# Side-chain substitutions in a minibinder against a Bacillales plasmid-related protein

A phenylalanine sits in a loop near the amino terminus of the target, a plasmid-related protein from Bacillales. Along with nonpolar side chains from helices and strands, it forms the site addressed by a helical minibinder of 92 residues. All structures and binding effects described here are computed, and none has been measured.

Target sequence: MISAFCRQYPIKHIKNKHAAIFAAYHRDIPNIISNPDYVGQNPKEPSSIELYKFLTDHLLVAIKLDPSGYLYLSSFYDLHNGSDKIKKRLRTGRIVPFSSI

Starting binder: MLKEIFKKIVEYEKKLKKLVKELKKAKSPKERRRLIREILQALGVFLFLLFQFIEYIEENGLNEKEIKEVLKEIPGDEKEYFEALIKGYKEI

Modelled complex:
């Protein structure tokens, strides 16, 4: 069974909504997922894992575990005001350094 | 080279399915964090291999006949999914 990561709908949605970020960074997605700076959960979506990586821009990849057991890419975008947001999310415990897990 | 990429893709897809099943059963926070790390690492490798495969198709201008030839080594129950994925990726 192949991962839902390659299903057209999630990729098409991300490409349409964040075209410039997708064009610049989509080849970095594997590295962002396997070697992020920070990892956390969106408190509004606890089945979702957030992966944070600084690559000139502050990038965020969100991965969701589907109820049927598939993993899929649900979001990919640059975090506006990323330095400030990351500081805040570290203070609240929403994210932690990837090295701490 | 392309055959090796396919073998690895299938290997990592099976590994991810197993790890996700283990995560659903895991209760301790330490075990869950370990499984999450392993899942993320395996997923990164899986996507890297998938992107390498797609780049090969694009760089060499493979047509549908050539793609089907490359896909012959995929087990039948996954072949149709790969064909749909590649077709959908080309339309993007």
């Amino acid at each position: 069974m192949i991962s839902a990561f390659c299903r057209q709908y999630p990729i098409k949605h991300i490409k349409n909504k964040h075209a410039a970020i997708f064009a610049a960074y989509h080849r970095d997605i594997p590295n962002i997922i396997s070697n992020p700076d920070y990892v956390g959960q969106n408190p509004k979506e606890p089945s979702s894992i957030e992966l944070y990586k600084f690559l000139t821009d502050h990038l965020l990849v969100a991965i969701k575990l589907d109820p049927s057991g598939y993993l899929y890419l649900s979001s990919f975008y640059d975090l506006h005001n990323g330095s400030d947001k990351i500081k805040k999310r570290l203070r609240t415990g929403r994210i932690v350094p990837f090295s701490s897990i | 080279m392309l055959k090796e990429i396919f073998k690895k893709i299938v290997e990592y897809e099976k590994k991810l399915k197993k790890l996700v099943k283990e995560l659903k059963k895991a209760k301790s926070p330490k075990e869950r964090r370990r499984l999450i790390r392993e899942i993320l690492q395996a997923l990164g490798v899986f996507l890297f291999l998938l992107f390498q495969f797609i780049e090969y198709i694009e760089e060499n201008g493979l047509n549908e006949k050539e793609i089907k030839e490359v896909l012959k080594e995929i087990p039948g129950d996954e072949k149709e999914y790969f064909e749909a994925l590649i077709k959908g990726y080309k339309e993007i």

The binder's second helix supplies much of the starting interface. Its Leu40 and Leu43 meet the target's Ile33 and neighboring residues, its Leu47, Phe48 and Phe51 gather around the target's Pro30, and its Glu55 pairs with the target's Arg27. Each trial alters the current lead, the best design so far, and is judged against it.

## Trial 1: p.Glu91Asp

Once p.Glu91Asp is in the sequence, predicted affinity stays about the same. In the binder's fourth helix, Glu91 has no lasting target contact, and the shorter aspartate only grazes the target's Gln8. Little seems to depend on this acid's reach, and the starting design remains the lead.

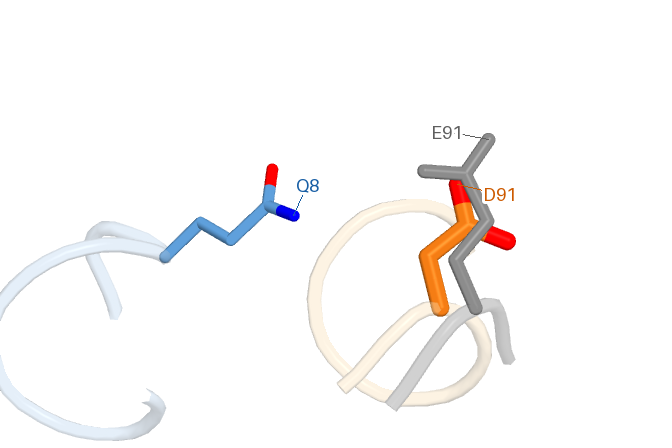
p.Glu91Asp beside target Gln8, with the old side chain in gray, the new one in orange and target residues in blue. The close-ups each come from a single predicted structure, whose polar contacts are dashed; the text follows the consensus of the predictions, so the two can differ.

## Trial 2: p.Leu40Ile

With p.Leu40Ile, the binder's modelled hold on the target is far looser. Binder Leu40 nestles against the target's Ile33, Leu51 and Phe98, whereas the isoleucine variant cannot be placed with confidence. Isoleucine branches closer to the backbone and may fit poorly, though no reliable contacts confirm this. Leucine stays.

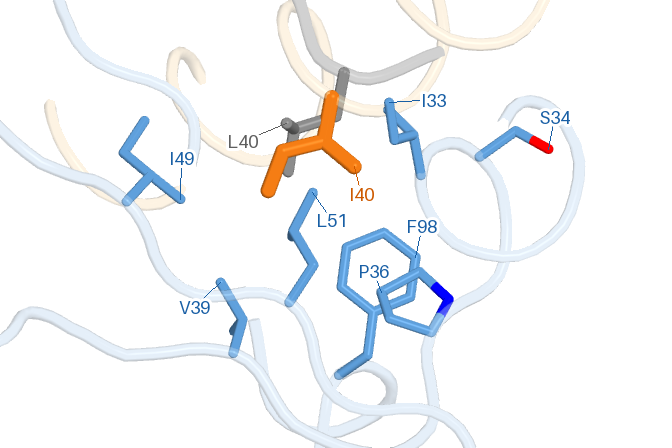
p.Leu40Ile among target Ile33, Leu51 and Phe98.

## Trial 3: p.Leu40Phe

The p.Leu40Phe variant shows poorer predicted binding. The ring retains the target's Leu51 and Phe98 but exchanges Ile33 for Ile49. Since both replacements are nonpolar, this pocket appears to select for shape as well as hydrophobicity. The lead is unchanged.

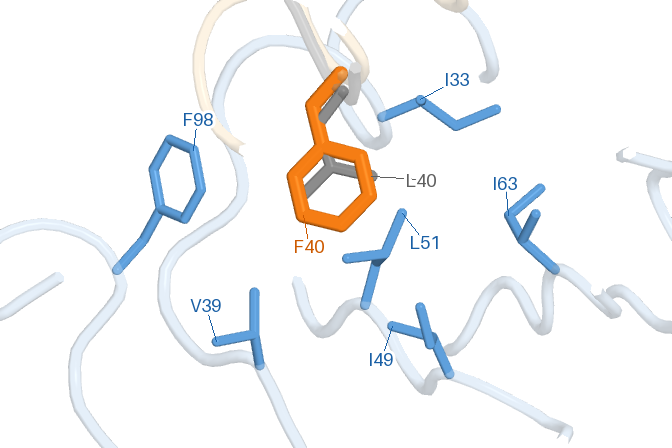
p.Leu40Phe with target Ile33, Ile49, Leu51 and Phe98.

## Trial 4: p.Lys17Trp

The next substitution is p.Lys17Trp, and computed affinity is roughly maintained. Both side chains lie against the target's Met1 from the binder's first helix. The large indole finds no further partner, which may explain the indifference, and it is not adopted.

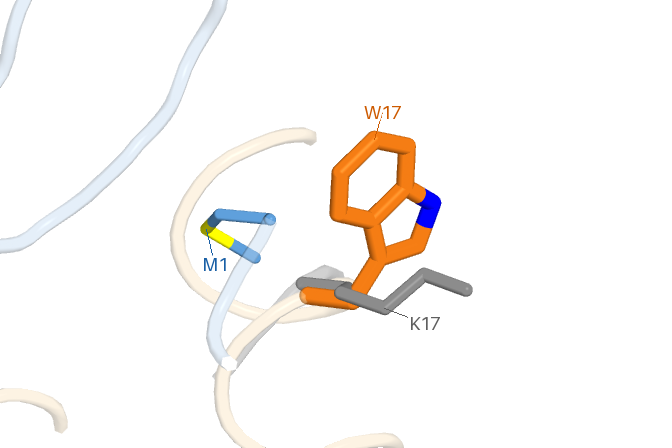
p.Lys17Trp next to target Met1.

## Trial 5: p.Leu43Tyr

Once p.Leu43Tyr is introduced, affinity is predicted to rise. Binder Leu43 touches the target's Phe5, Ile33 and Ile63. Tyrosine gives up Phe5, keeps the isoleucines, reaches Leu71 and Tyr72, and hydrogen-bonds to the backbone of Leu73. Meanwhile, the binder's Glu13 and Leu16 pick up target Phe5.

Tyrosine plausibly suits this spot because its ring covers nonpolar strand residues while its hydroxyl satisfies a polar backbone group. This variant becomes the current lead.

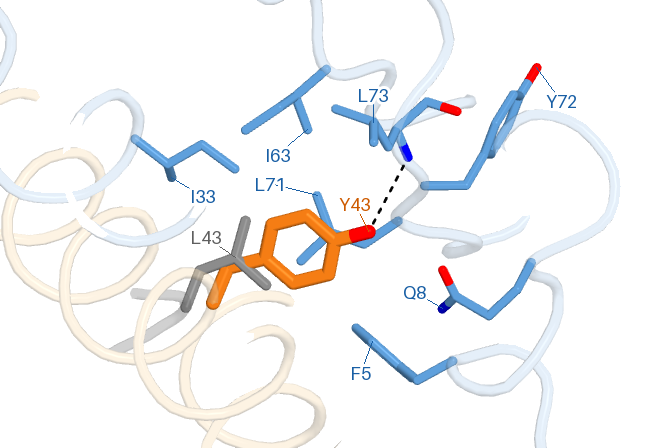
p.Leu43Tyr with target Ile33, Ile63, Leu71, Tyr72 and Leu73.

## Trial 6: p.Leu47Val and p.Ile92Leu

Together, p.Leu47Val and p.Ile92Leu tighten the modelled hold. Binder Leu47 only brushes several target residues, whereas the smaller valine settles against Ile33. At the binder's tail, residue 92 moves from the target's Gln8 to Ile11 and Lys12, although binder Glu91 loses a salt bridge to that lysine. Improved nonpolar fit may outweigh the loss, but this trial cannot divide the credit. Both substitutions are carried forward.

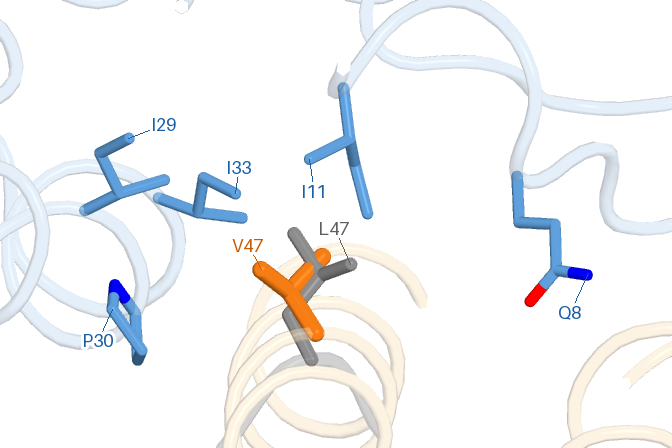
p.Leu47Val near target Ile29, Pro30 and Ile33.

## Trial 7: p.Glu13Asp and p.Arg33Lys

The variant carrying p.Glu13Asp and p.Arg33Lys shows essentially unchanged predicted binding. Binder Glu13 rests on the target's Ile2, Phe5 and Cys6, while aspartate merely skims Tyr70. Lysine at binder position 33 keeps arginine's contact with target Ile101. New contacts from the binder's Lys17 and Tyr81 may offset what is lost. Neither substitution is kept.

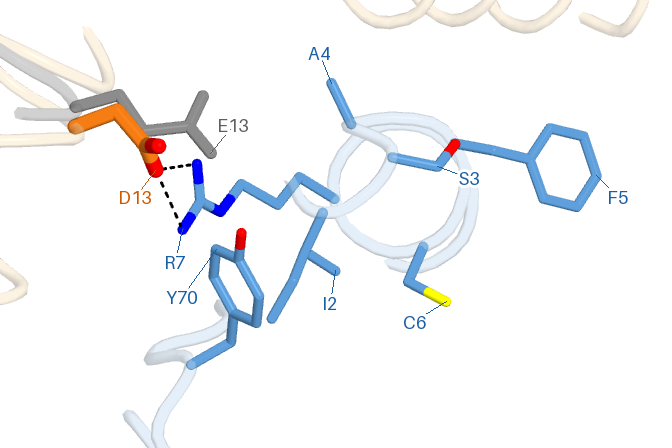
p.Glu13Asp with target Ile2, Phe5, Cys6 and Tyr70.

## Trial 8: p.Lys17Ala and p.Val20Ile

Next come p.Lys17Ala and p.Val20Ile, which leave computed affinity about level. Alanine gives up lysine's contact with the target's Phe5. Isoleucine, a turn along the first helix, keeps target Leu65 and trades Phe5 for Leu71. One nonpolar contact seems to stand in for another, and the lead remains as it is.

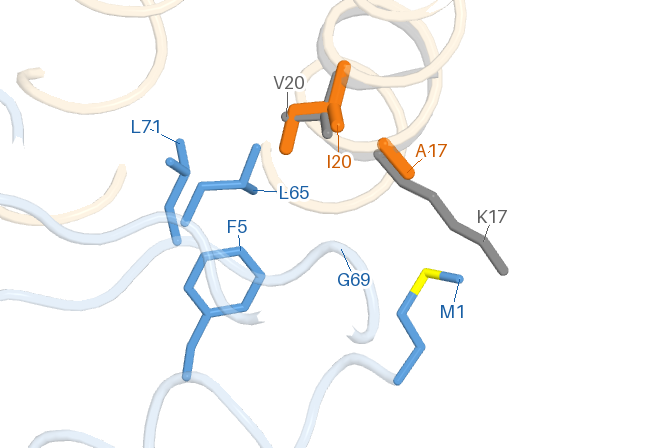
p.Val20Ile and p.Lys17Ala near target Phe5, Leu65 and Leu71.

## Trial 9: p.Phe51Leu

With p.Phe51Leu in place, affinity is expected to be higher. Binder Phe51 spans the target's Ile11, Ile29 and Pro30, while leucine keeps only Pro30, and the pose shifts. Binder Tyr43 gains a hydrogen bond to the backbone of target Gln8, binder Phe46 leans on that glutamine, and binder Val47 leaves target Ile33 for Tyr9.

The benefit probably arises at these neighbors, with the smaller side chain letting the second helix settle against the target's amino-terminal loop. This design is now the current lead.

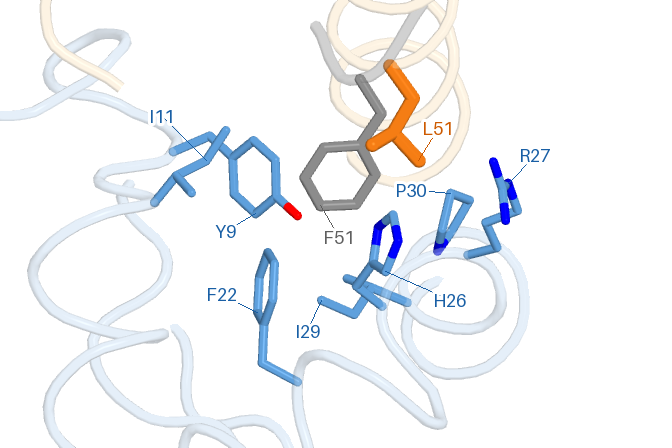
p.Phe51Leu with target Tyr9, Ile11, Ile29 and Pro30.

## Trial 10: p.Val20Tyr

The substitution p.Val20Tyr loosens the predicted hold. Binder Val20 sits on the target's Leu65 and Leu71. Tyrosine touches Phe5, Leu65 and Gly69 and hydrogen-bonds to the backbone at Leu65 and Asp66. However, the binder shifts, and its second helix loses the contacts with target Gln8 and Tyr9. The local gain apparently costs more elsewhere, so valine stays.

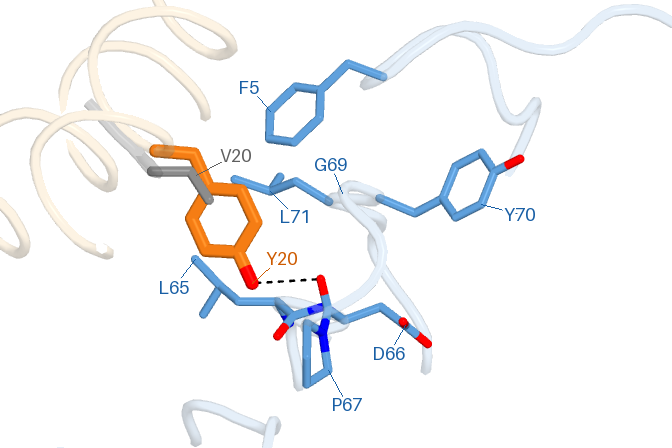
p.Val20Tyr with target Phe5, Leu65, Asp66, Gly69 and Leu71.

## Trial 11: p.Leu40Lys and p.Phe48Trp

The variant combining p.Leu40Lys and p.Phe48Trp shows much poorer modelled binding. Lysine meets the same target pocket as leucine, and tryptophan still covers target Pro30, but the binder's Arg33 and Arg37 lose their packing against target Ile101. A charge among nonpolar residues is a likely cost, although the tryptophan may contribute. Both are discarded.

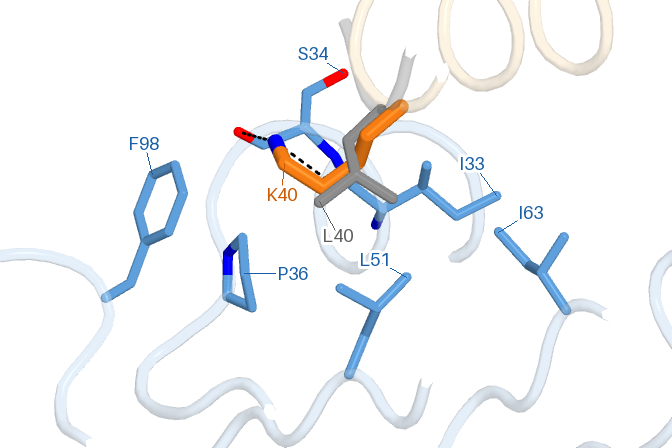
p.Leu40Lys among target Ile33, Leu51 and Phe98.

## Trial 12: p.Glu13Ala and p.Leu85Lys

After p.Glu13Ala and p.Leu85Lys, computed affinity falls sharply. In the current lead, binder Glu13 forms a salt bridge with target Arg7, and binder Leu85, in the fourth helix, lies against target Phe5. Neither replacement holds a steady contact, and the pose moves. Losing either the charge pair or the nonpolar cover could be responsible. Neither substitution is retained.

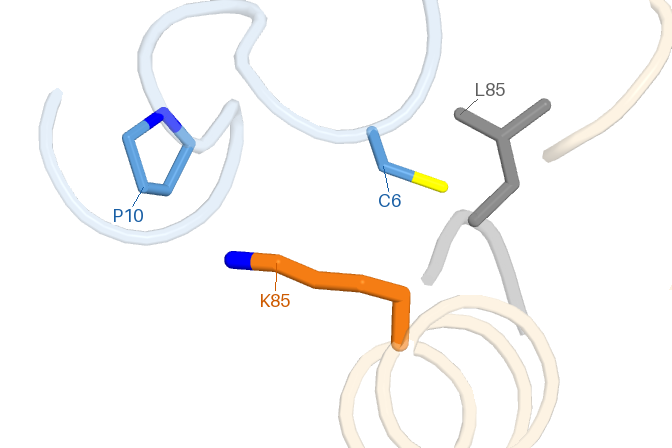
p.Leu85Lys near target Cys6 and Pro10, with the old binder superimposed on the new pose.

## Trial 13: p.Phe46Arg and p.Phe48Tyr

Once p.Phe46Arg and p.Phe48Tyr are present, predicted affinity is lower. Arginine abandons phenylalanine's contact with target Gln8 and scarcely reaches Ala4, while tyrosine preserves the contact with target Pro30. Binder Tyr43 also loses its bond to Gln8. The contacts point toward position 46 without isolating it, and both phenylalanines stay.

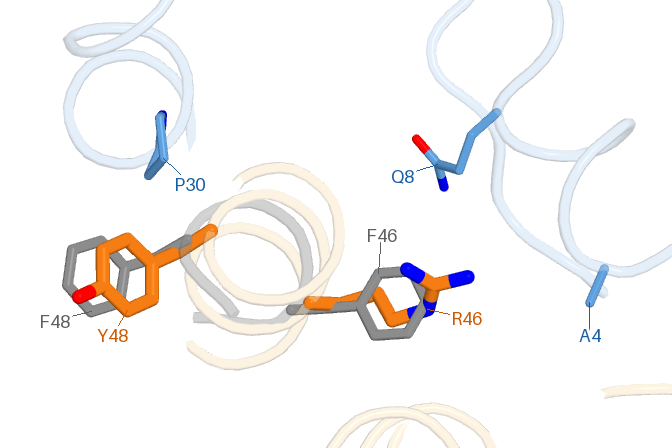
p.Phe46Arg and p.Phe48Tyr with target Ala4, Gln8 and Pro30.

## Trial 14: p.Glu13Met and p.Leu16Met

With p.Glu13Met and p.Leu16Met, the modelled hold is much looser. Binder Met13 touches target Phe5 but cannot form the salt bridge to Arg7. Binder residue 16 only grazes target Leu71 in either form. The missing charge pair is a plausible cause, though the second methionine could also matter. The lead stands.

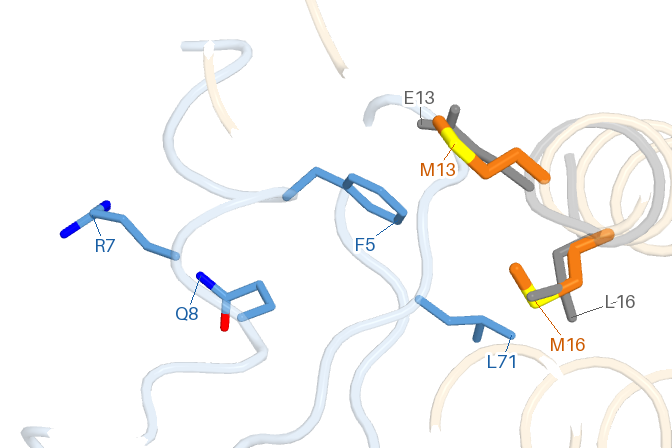
p.Glu13Met and p.Leu16Met with target Phe5, Arg7 and Leu71.

## Trial 15: p.Val47Leu

The p.Val47Leu variant, which restores the starting residue, shows far poorer predicted binding. Valine fits against the target's Tyr9 and Pro30, whereas leucine only brushes Ile29, Pro30 and Ile33. The binder shifts, and its Tyr43 and Phe46 let go of target Gln8. This isolates valine's value in the current lead, where the longer side chain probably crowds the interface. Valine is retained.

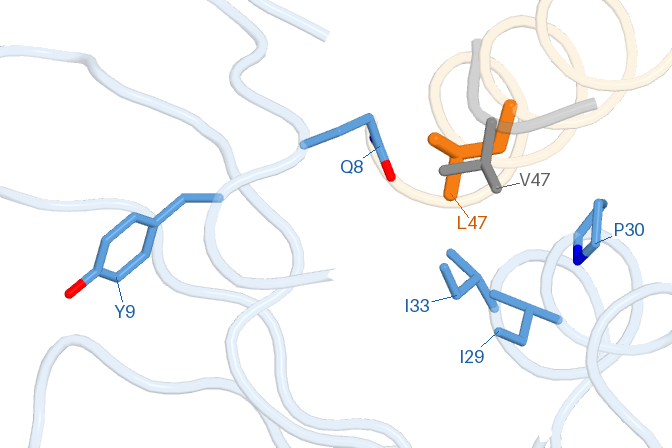
p.Val47Leu with target Tyr9, Ile29, Pro30 and Ile33.

## Trial 16: p.Glu13Asp

Made alone, p.Glu13Asp worsens computed affinity. Aspartate keeps the charge but loses the salt bridge to target Arg7, presumably for lack of reach. The pose shifts, and contacts with target Gln8 and Tyr9 disappear. The same substitution, paired with another, is tolerated in trial 7, where glutamate has no such bridge to lose. Glutamate stays.

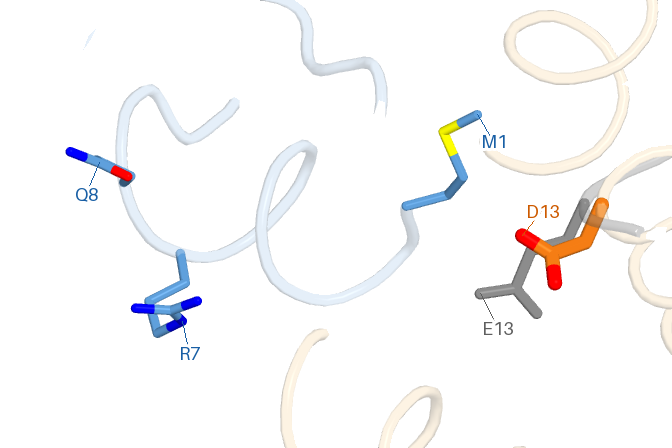
p.Glu13Asp near target Arg7 and Gln8.

## Trial 17: p.Tyr89Gln

Once p.Tyr89Gln is in the sequence, affinity is expected to be far lower. In the binder's fourth helix, tyrosine makes only glancing contact with target Phe5, as glutamine does with Gln8, so direct contacts do not explain the drop. The ring may support the binder's own structure, since without it the pose moves and the second helix loses target Gln8 and Tyr9. Tyrosine is kept.

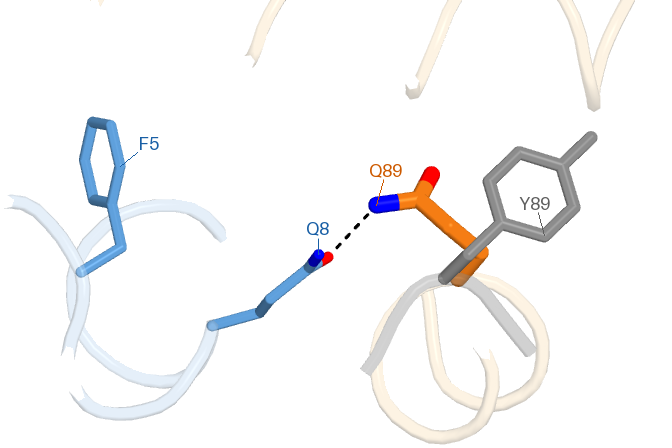
p.Tyr89Gln near target Phe5 and Gln8.

## Trial 18: p.Ile54Tyr

The change p.Ile54Tyr leaves the predicted hold looser. Binder Ile54 rests against target Phe5, while tyrosine instead hydrogen-bonds to target Gln8. The binder shifts, and its Tyr43 and Phe46 lose that glutamine. The new bond seems a poor exchange for the established contacts, and isoleucine remains.

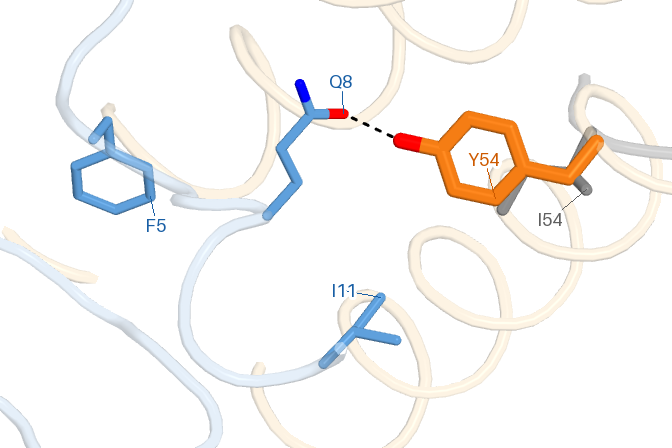
p.Ile54Tyr with target Phe5, Gln8 and Ile11.

## Trial 19: p.Ala84Ile

The p.Ala84Ile variant shows poorer modelled binding. Alanine, in the binder's fourth helix, lightly touches target Phe5, and isoleucine presses on Ser3. Elsewhere, binder Phe53 loses target Phe5 and binder Leu40 loses target Ile33. The added bulk may disturb packing beyond its own position, and it is not adopted.

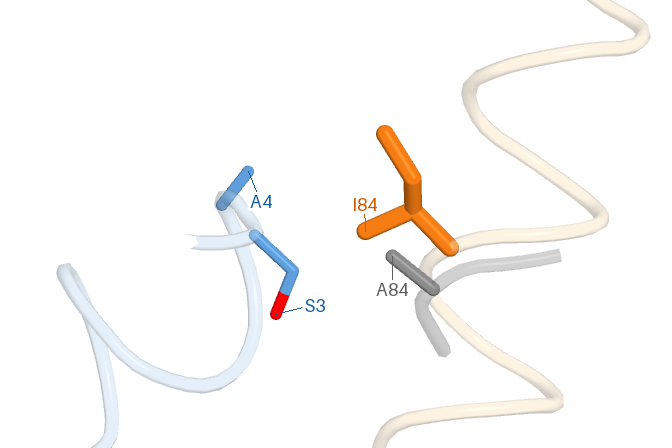
p.Ala84Ile beside target Ser3 and Ala4.

## The resulting design

The best design overall is the lead from trial 9, carrying p.Leu43Tyr, p.Leu47Val, p.Phe51Leu and p.Ile92Leu. It is predicted to bind far better than the starting design, and its interface is modelled with confidence.

Final binder: MLKEIFKKIVEYEKKLKKLVKELKKAKSPKERRRLIREILQAYGVFVFLLLQFIEYIEENGLNEKEIKEVLKEIPGDEKEYFEALIKGYKEL

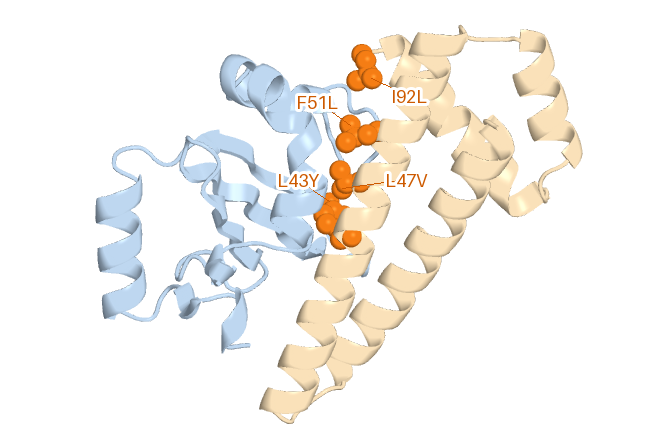
The final complex, with the target in pale blue, the binder in pale orange and side chains that differ from the start as orange spheres.

## What this target asks of a binder

The predictions favor a closely fitted, largely nonpolar second helix. Binder position 40 prefers leucine against the target's Ile33, Leu51 and Phe98. Position 43 favors tyrosine, which combines nonpolar packing with hydrogen bonds to the target backbone at Gln8 and Leu73. Near target Pro30, smaller residues fare better, with valine at binder position 47 and leucine at 51.

Around this core, the favored design surrounds target Phe5 with the binder's Leu50, Phe53, Ile54, Leu85 and Leu92, and lays binder Phe46 against target Gln8. Glutamate at binder position 13 has the length to reach target Arg7. The binder's Glu55 and Arg37 hold the target's Arg27 and Ile101 respectively, though neither is tested by substitution.

The predictions disfavor reshaping binder position 40, enlarging positions 47 or 84, placing tyrosine at 20 or 54, and replacing Tyr89 with glutamine. Charges at nonpolar positions also fare badly, although they appear only in paired substitutions. Above all, they favor preserving the second helix's fit against target Gln8 and Tyr9, which a new hydrogen bond elsewhere does not appear to replace.